Scientist: The target is large ribosomal subunit protein bL17 from Helicobacter acinonychis: MRHKHGYRKLGRTSSHRKALLKNLAIALIEHNKIETGIYKAKELRSYIEKLTTVARVGDFNAHRHVFAYLQNKEATHKLVTEIAPKYAQRNGGYTRIQRTTFRIGDASTLATIEFV

The starting binder is an antibody Fv, numbered sequentially along each chain: VH: EVQLLESGGGLVQPGGSLRLSCAASGFTFGYYLMSWVRQAPGKGLEWVSSISAFGGSTYYADSVKGRFTISRDNSKNTLYLQMNSLRAEDTAVYYCARDFGILLDILHGLDVWGQGTTVTVSS VL: QAVLTQPASLSASPGASASLTCTLRSGINVGKQIIYWYQQKPGSPPQYLLRYASDSHKQQGSGVPSRFSGSKDASANAGILLISGLQSEDEADYYCMIVHSKEAVFGGGTKLTVL

Computed backbone of the complex, before any changes:
Amino acid sequence: MRHKHGYRKLGRTSSHRKALLKNLAIALIEHNKIETGIYKAKELRSYIEKLTTVARVGDFNAHRHVFAYLQNKEATHKLVTEIAPKYAQRNGGYTRIQRTTFRIGDASTLATIEFV
Amino acid sequence: EVQLLESGGGLVQPGGSLRLSCAASGFTFGYYLMSWVRQAPGKGLEWVSSISAFGGSTYYADSVKGRFTISRDNSKNTLYLQMNSLRAEDTAVYYCARDFGILLDILHGLDVWGQGTTVTVSS
Amino acid sequence: QAVLTQPASLSASPGASASLTCTLRSGINVGKQIIYWYQQKPGSPPQYLLRYASDSHKQQGSGVPSRFSGSKDASANAGILLISGLQSEDEADYYCMIVHSKEAVFGGGTKLTVL
């Protein structure tokens, strides 16, 4: 009884949001620049910059930590070995968001997010 | 090398059914909202239907609501259009098209198009 | 009234410019829309050319020459596709599109002839 209440409503919403952010992050790593909803891009910025800060360390623990979030071998490898090293002398500010529409507050508002 | 290839078109009688397929390659199919757009002979483009990346949201033109069903199988990189109760005015080339954005809930634009498959509804 | 209106045909000379209009119906403000443009040659699918919302929010399709550009005429409530330095290969049908009420809406298309 107790576990089913939380699982039914919040767990599914939380699992869906986690899967969404994970897939957005993998797509950004694969393409270096993606276009999605503005609020999704803002959530992704926070998510990916935290991972990139960990990934900069470049050791086994960094690989393991990043993989625990992305659950994708190729994206983890690319973030840790190709993308994150470019930011070794930098704390944050690894990405840039630019609106591609000017309809503010609309769920259809798009933005690009890219590694800088 | 991004490609969309439609199939399943043909000649069918009014009231009949057809199922169109669109095979996707060269990109991660499951990231993209997909659409069907049709073009009647000698006519312009008409949007038919769209489906979100995970299939949670579907949209239909009023002219096809209740008769057409859009679906996708991300494990097979394939988009489908089930067309029932076909009418002469459904005669067209049917194009599969990909949206620009990643994991969109609604359509925003179309950047990649297939070659089309021809549906002819005639007695 | 159609949501988007395009002239059925337009002719222009090689090397000249063509200005293709896409007029939105009353009640839909062009200033709040992204205008998408597509080229279609006989026997071929449409190809994405570009989108235009403003000079700071626009995008050229991959491989589309810079002689294709978008703009808006607010007084006419219209999107504009400008093709400069016309070449014979630019002879095609051109469609505009907007997203309206979660649906793609196309104009009727303009046949451009390069004489």
């Amino acid at each position: 009884m107790r576990h089913k209440h939380g699982y039914r409503k919040l767990g599914r919403t939380s699992s869906h949001r986690k899967a969404l952010l994970k897939n957005l992050a993998i797509a950004l790593i694969e393409h270096n620049k993606i276009e999605t909803g503005i609020y999704k891009a803002k959530e992704l910025r926070s998510y990916i910059e935290k991972l990139t800060t960990v990934a900069r360390v470049g050791d086994f623990n960094a690989h393991r930590h990043v993989f625990a979030y992305l659950q994708n071998k190729e994206a983890t490898h690319k973030l840790v070995t190709e993308i994150a090293p470019k930011y070794a002398q930098r704390n944050g500010g690894y990405t840039r968001i630019q609106r591609t529409t000017f309809r503010i507050g609309d769920a259809s508002t798009l933005a690009t997010i890219e590694f800088v | 090398e991004v490609q969309l290839l439609e199939s399943g078109g043909g000649l069918v009688q009014p009231g009949g059914s057809l199922r169109l397929s669109c095979a996707a390659s060269g990109f991660t199919f499951g990231y993209y909202l997909m659409s069907w757009v049709r073009q009647a002979p000698g006519k312009g483009l008409e949007w038919v239907s769209s489906i979100s990346a995970f299939g949670g949201s579907t949209y239909y033109a009023d002219s096809v609501k209740g008769r057409f069903t859009i679906s996708r199988d991300n494990s097979k990189n394939t988009l489908y259009l089930q067309m029932n109760s076909l009418r002469a005015e459904d005669t067209a080339v049917y194009y599969c098209a990909r949206d620009f954005g990643i994991l969109l809930d609604i359509l925003h634009g179309l950047d990649v198009w297939g070659q089309g498959t021809t549906v002819t509804v005639s007695s | 009234q159609a949501v988007l209106t395009q002239p059925a045909s337009l002719s222009a000379s090689p090397g000249a410019s063509a200005s293709l209009t896409c007029t939105l119906r009353s009640g839909i403000n062009v200033g709040k829309q992204i205008i998408y443009w597509y080229q279609q040659k006989p026997g071929s699918p449409p190809q994405y050319l570009l989108r235009y919302a403003s000079d700071s929010h626009k995008q050229q399709g991959s491989g589309v020459p810079s002689r294709f550009s978008g703009s808006k005429d607010a007084s006419a409530n219209a999107g504009i596709l400008l093709i400069s330095g016309l070449q014979s290969e630019d002879e095609a049908d051109y469609y505009c599109m907007i997203v309206h009420s979660k649906e793609a809406v196309f104009g009727g298309g303009t046949k451009l002839t390069v004489l």

Where does it sit?

Colleague: It covers a helical face of the target around Leu20 to Ala27, strands carrying Glu35 and Leu110, and a loop around Phe102. Heavy-chain CDR3 lies at the center. All structures and outcomes here come from computation, not from an assay.

Scientist: The first mutant has isoleucine in place of heavy-chain Leu104, which touches target Thr36, and leucine in place of light-chain Ala53, which grazes target Thr100 and Phe102. Does that raise binding?

Colleague: It doesn't; predicted binding is flat, so the starting design remains the current lead. The isoleucine keeps target Thr36 and the leucine meets target Thr101, suggesting that both simply fit.

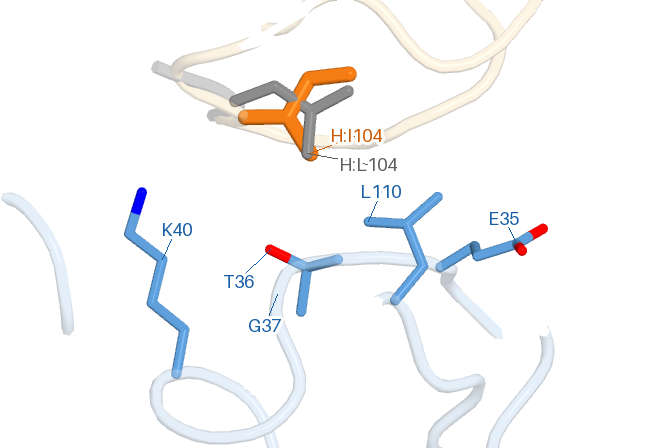
Heavy-chain Leu104 (gray) and its isoleucine replacement (orange), with target Thr36 and Lys40 (blue). Here and below, any dashes link polar atoms that lie close in one sampled model; some don't hold up in repeat predictions, and the text doesn't count them.

Scientist: Is binding impaired by methionine in place of that lightly engaged light-chain Ala53?

Colleague: No, it's predicted to be preserved, and alanine stays. Methionine rests against target Phe102, but heavy-chain Asp105 loses its salt bridge to target Lys40, perhaps offsetting the gain.

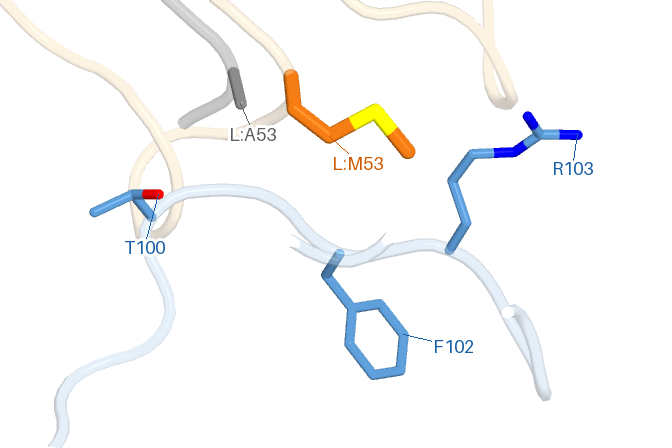
Methionine in place of light-chain Ala53, with target Thr100 and Phe102.

Scientist: Take phenylalanine in place of heavy-chain Tyr31, which contacts target Ala27. Which binds more tightly, mutant or current lead?

Colleague: The mutant, by prediction, and it becomes the current lead. The ring now lies along target Asn23, Ile26, Ala27 and Glu30. Shedding the hydroxyl probably lets it settle more fully against the helix.

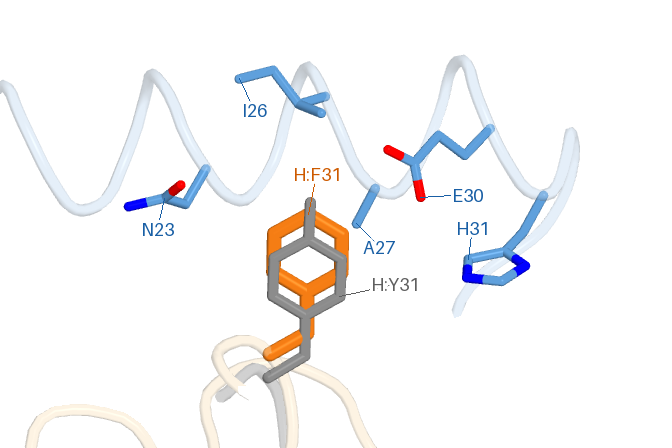
Phenylalanine in place of heavy-chain Tyr31, with target Asn23, Ile26 and Ala27.

Scientist: Next come tyrosines in place of heavy-chain Leu103 and light-chain Ile34. The leucine touches target Leu20, Asn23 and Leu24, its backbone hydrogen-bonding to Lys40; the isoleucine touches target Thr101. Does the grip weaken or strengthen?

Colleague: It weakens greatly in the prediction, and both are dropped. No reliable binding arrangement emerges, so contacts can't tell us which mutation is responsible.

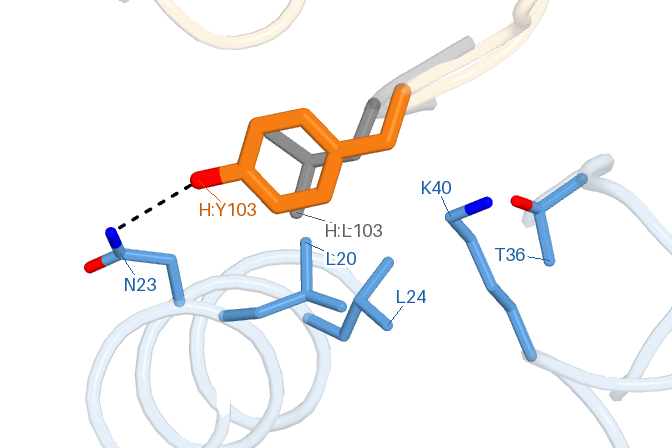
Tyrosine in place of heavy-chain Leu103, with target Leu20, Asn23 and Leu24.

Scientist: Consider glycine in place of heavy-chain Phe54, which touches target Asn23, plus tyrosine in place of heavy-chain His108, which touches target Leu110 and hydrogen-bonds to the Ser108 backbone. Does that strengthen or weaken the complex?

Colleague: It weakens the modelled complex, so neither is kept. Tyrosine hydrogen-bonds to target Glu35 and Thr100, but glycine makes no lasting contact and the binder shifts. Either mutation could be the cause.

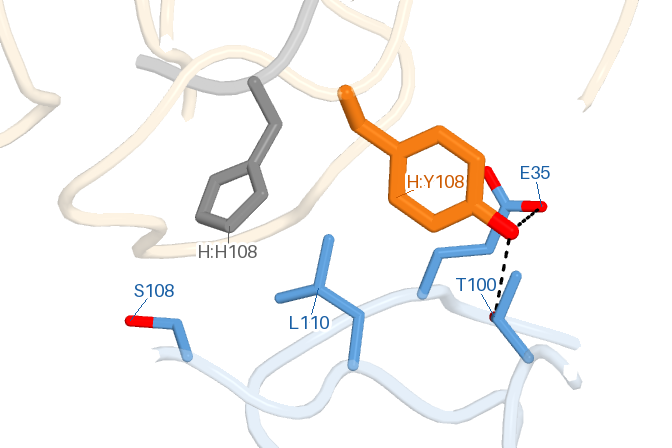
Tyrosine in place of heavy-chain His108, with target Glu35, Thr100 and Leu110.

Scientist: Say whether binding rises with tyrosine in place of light-chain His57, now lying against target Thr100, Thr101 and Phe102.

Colleague: Predicted binding does rise, and the mutation joins the current lead. Tyrosine contacts target Arg99, Thr100 and Leu110 and hydrogen-bonds to Glu35. Its longer reach likely brings a hydroxyl to that carboxylate.

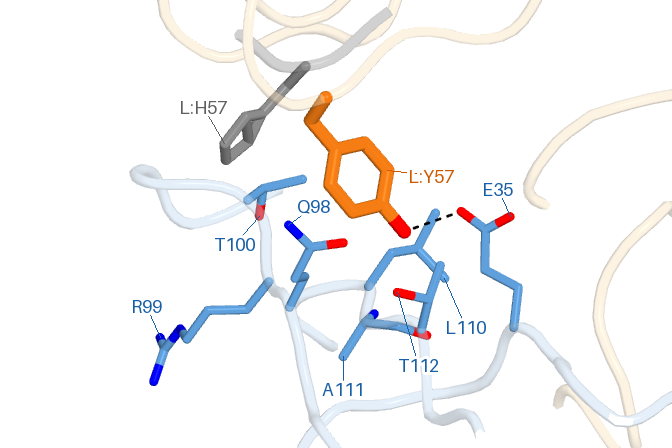
Tyrosine in place of light-chain His57, with target Glu35, Thr100 and Leu110.

Scientist: Is binding impaired by tryptophan in place of light-chain Arg51, a framework residue salt-bridged to target Glu35?

Colleague: Yes, severely in the prediction, so arginine stays. Tryptophan finds no stable partner on the target, and losing the charge pair is the likely cost.

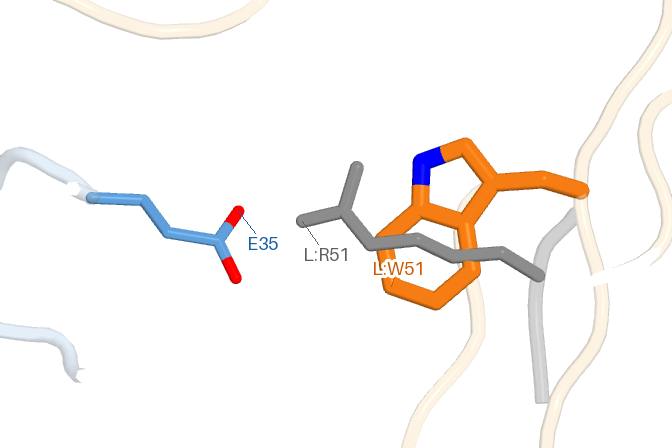
Tryptophan in place of light-chain Arg51, with target Glu35.

Scientist: Back at target Leu20, Asn23 and Leu24, compare phenylalanine in place of heavy-chain Leu103 with the current lead. Which binds more tightly?

Colleague: The current lead is predicted to, and it stands. Phenylalanine touches the same residues but loses the backbone hydrogen bond to target Lys40. A bulky ring may displace the loop.

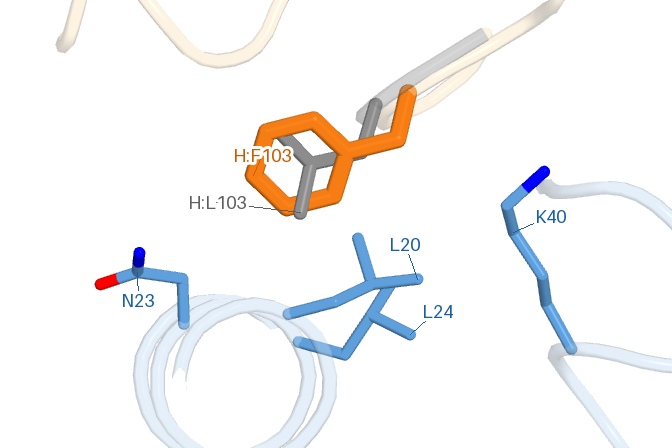
Phenylalanine in place of heavy-chain Leu103, with target Leu20, Leu24 and Lys40.

Scientist: Heavy-chain Ile102 touches target Leu24, Ala27 and Ile34, and its backbone hydrogen-bonds to target Glu35 and Thr36. Does proline in its place weaken or strengthen the grip?

Colleague: It sharply weakens the predicted grip and is discarded. Proline contacts target Ala27, His31 and Ile34, but both hydrogen bonds vanish and the binder moves. With a constrained backbone and no amide hydrogen, it probably cannot pair with the target strand.

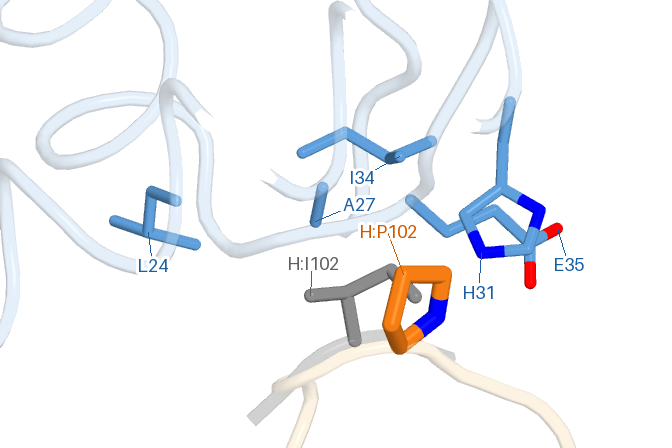
Proline in place of heavy-chain Ile102, with target Ala27, Ile34 and Glu35.

Scientist: Now glycines go in place of heavy-chain Ile106, which contacts target Ala107, and light-chain Ala53, now against target Phe102. Do they strengthen or weaken the complex?

Colleague: They strengthen the modelled complex, and both enter the current lead. Each glycine only brushes the target, but heavy-chain Leu107 gains a backbone hydrogen bond with target Gly105, and heavy-chain Leu104 reaches target Ile104. Less bulk may let the loops approach, though neither mutation can be credited alone.

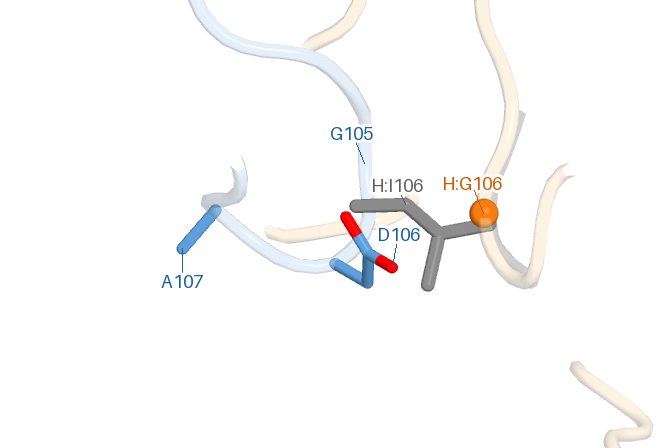
Glycine in place of heavy-chain Ile106, with target Gly105, Asp106 and Ala107.

Scientist: Say whether lysine in place of light-chain Gln33, which skims target Phe102, raises binding.

Colleague: It doesn't; computed binding is flat, and glutamine stays. Lysine skims the same residue, so this position seems peripheral.

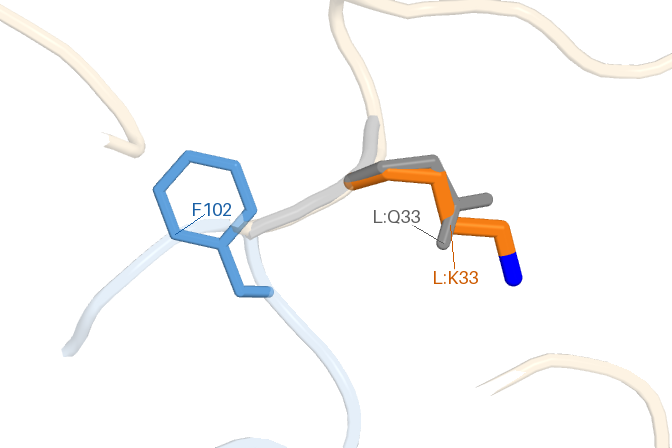
Lysine in place of light-chain Gln33, with target Phe102.

Scientist: Is binding impaired by asparagine in place of light-chain Lys102, which just reaches target Gly105?

Colleague: Yes, predicted binding falls steeply, so lysine stays. Asparagine grazes target Gly105 and Asp106, and such faint contacts don't explain the drop. Losing positive charge near that aspartate is one possibility.

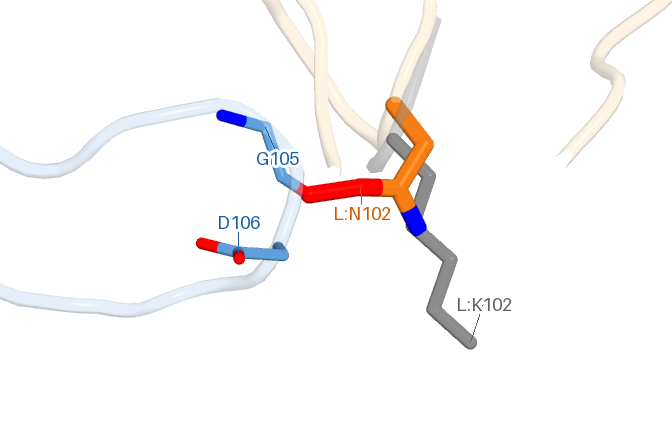
Asparagine in place of light-chain Lys102, with target Gly105 and Asp106.

Scientist: Take tyrosine in place of heavy-chain Phe54, now resting on target His16, Ala19 and Leu20. Does the mutant or the current lead bind more tightly?

Colleague: Neither; the predictions look equivalent, and phenylalanine stays. Tyrosine trades that packing for a hydrogen bond to target Asn23, apparently an even exchange.

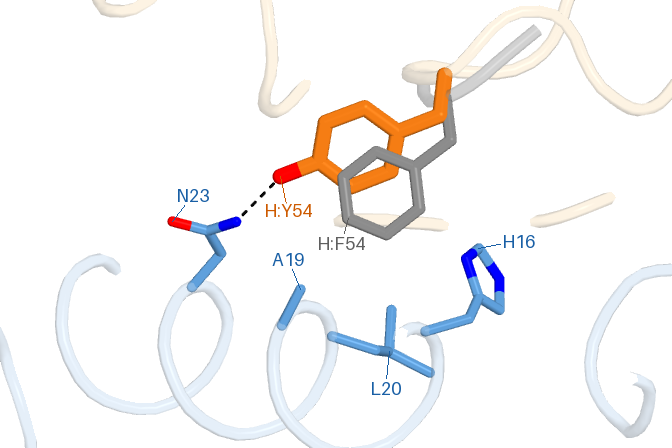
Tyrosine in place of heavy-chain Phe54, with target His16, Leu20 and Asn23.

Scientist: Does proline in place of heavy-chain Phe100, which now has no consistent target contact, weaken or strengthen the grip?

Colleague: Neither; the expected grip is essentially unchanged, and the current lead stands. Proline only brushes target Glu35, suggesting the ring contributes little at this stage.

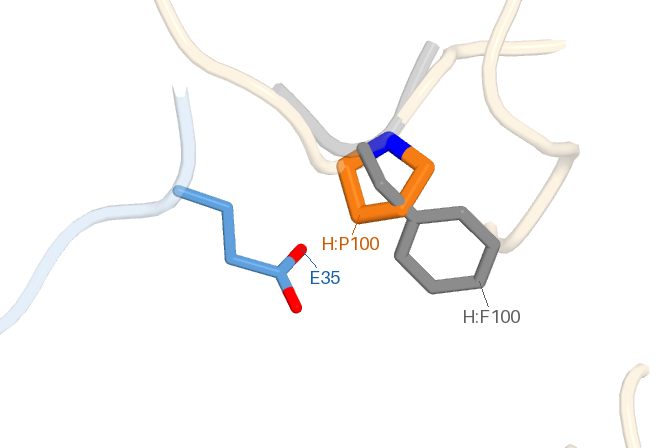
Proline in place of heavy-chain Phe100, with target Glu35.

Scientist: Heavy-chain His108 now hydrogen-bonds to target Glu35 and also touches target Ile104 and Leu110. Does valine in its place strengthen or weaken the complex?

Colleague: It greatly weakens the modelled complex, so histidine stays. Valine keeps both hydrophobic contacts but loses target Glu35, and the salt bridge to target Lys40 also goes. Those polar losses probably matter.

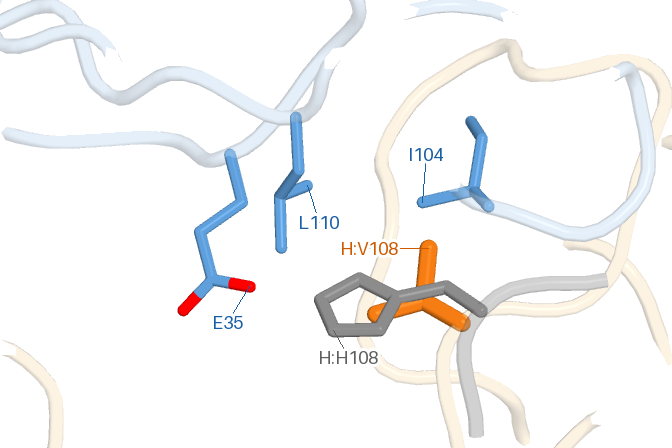
Valine in place of heavy-chain His108, with target Glu35, Ile104 and Leu110.

Scientist: Say whether binding rises with leucine in place of light-chain Tyr57, which hydrogen-bonds to target Glu35 and touches Thr100, Phe102 and Leu110.

Colleague: It doesn't; predicted binding is much lower, and tyrosine stays. Leucine retains target Thr100 and Phe102 but misses Glu35 and Leu110, as histidine did. That supports the value of tyrosine's reach and hydroxyl.

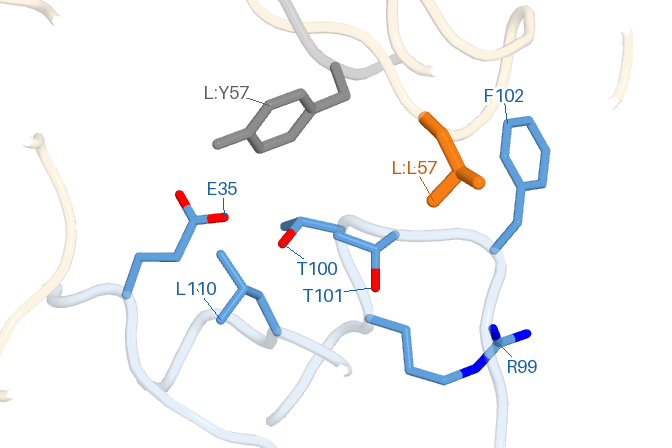
Leucine in place of light-chain Tyr57, with target Glu35, Phe102 and Leu110.

Scientist: Is binding impaired by aspartate in place of light-chain Ile34, which leans on target Phe102?

Colleague: Yes, heavily in the prediction, so isoleucine stays. Aspartate touches target Thr101 and Phe102 and hydrogen-bonds to the target backbone at Phe102 and Arg103. Those bonds may not repay the cost of stripping water from a charge.

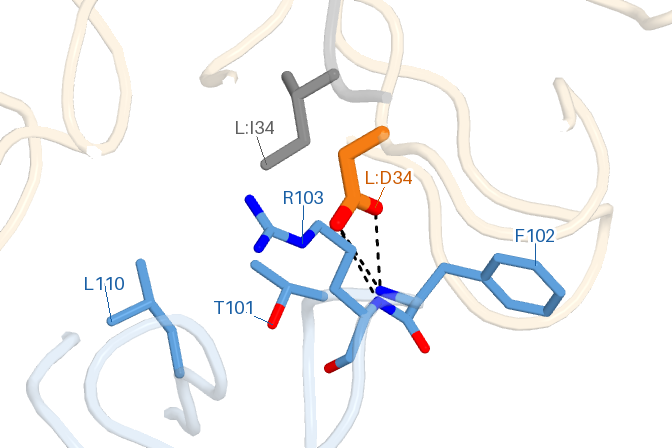
Aspartate in place of light-chain Ile34, with target Thr101, Phe102 and Arg103.

Scientist: Take leucine in place of that same light-chain Ile34, plus lysine in place of heavy-chain Gly101, which grazes target Glu35. Which binds more tightly, mutant or current lead?

Colleague: The current lead, by a wide predicted margin, so both are dropped. The mutant cannot be placed reliably on the target. Lysine might crowd the central loop, but its effect can't be separated from leucine's.

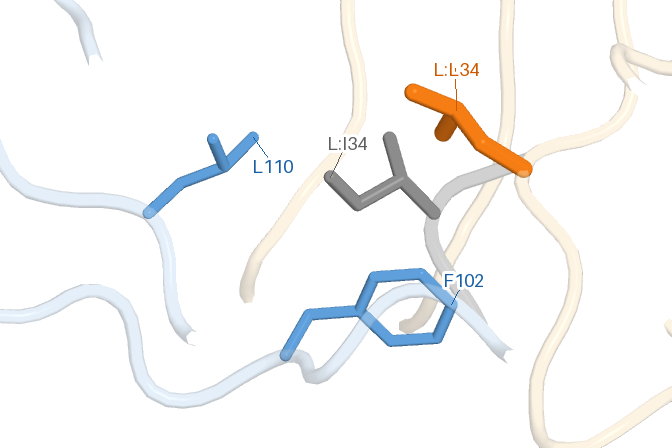
Leucine in place of light-chain Ile34, with target Phe102 and Leu110.

Scientist: Which design is best overall?

Colleague: The one carrying heavy-chain Phe31 and Gly106 with light-chain Gly53 and Tyr57. Its interface is confidently modelled, and it is predicted to bind far better than the start: VH: EVQLLESGGGLVQPGGSLRLSCAASGFTFGFYLMSWVRQAPGKGLEWVSSISAFGGSTYYADSVKGRFTISRDNSKNTLYLQMNSLRAEDTAVYYCARDFGILLDGLHGLDVWGQGTTVTVSS VL: QAVLTQPASLSASPGASASLTCTLRSGINVGKQIIYWYQQKPGSPPQYLLRYGSDSYKQQGSGVPSRFSGSKDASANAGILLISGLQSEDEADYYCMIVHSKEAVFGGGTKLTVL

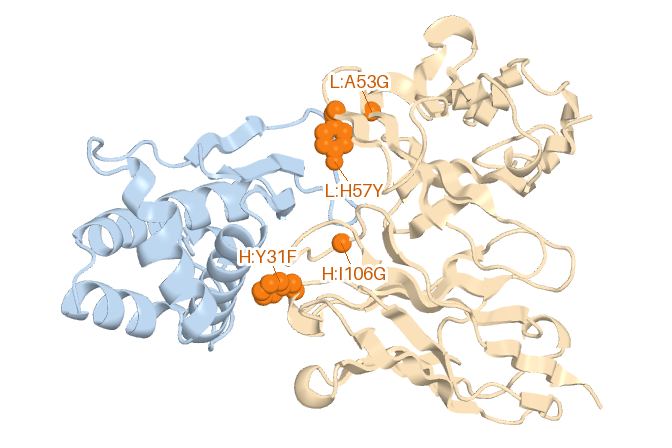
The final complex, with the target pale blue, the binder pale orange and side chains differing from the start as orange spheres.

Scientist: What does this target want from a binder?

Colleague: The predictions favor surrounding target Glu35 with polar partners: a positive charge from light-chain Arg51, and hydrogen bonds from light-chain Tyr57, heavy-chain His108 and the heavy-chain Ile102 backbone. Heavy-chain Asp105 pairs with target Lys40.

Along the target helix they favor hydrophobic heavy-chain Phe31 and Leu103, with phenylalanine or tyrosine at heavy-chain position 54. Near the target loop they favor light-chain Ile34 and Lys102, plus the two new glycines taken together.

They argue against proline at heavy-chain 102, aromatic rings at heavy-chain 103, aspartate at light-chain 34, and exchanging any polar partner of target Glu35 for a hydrophobic side chain.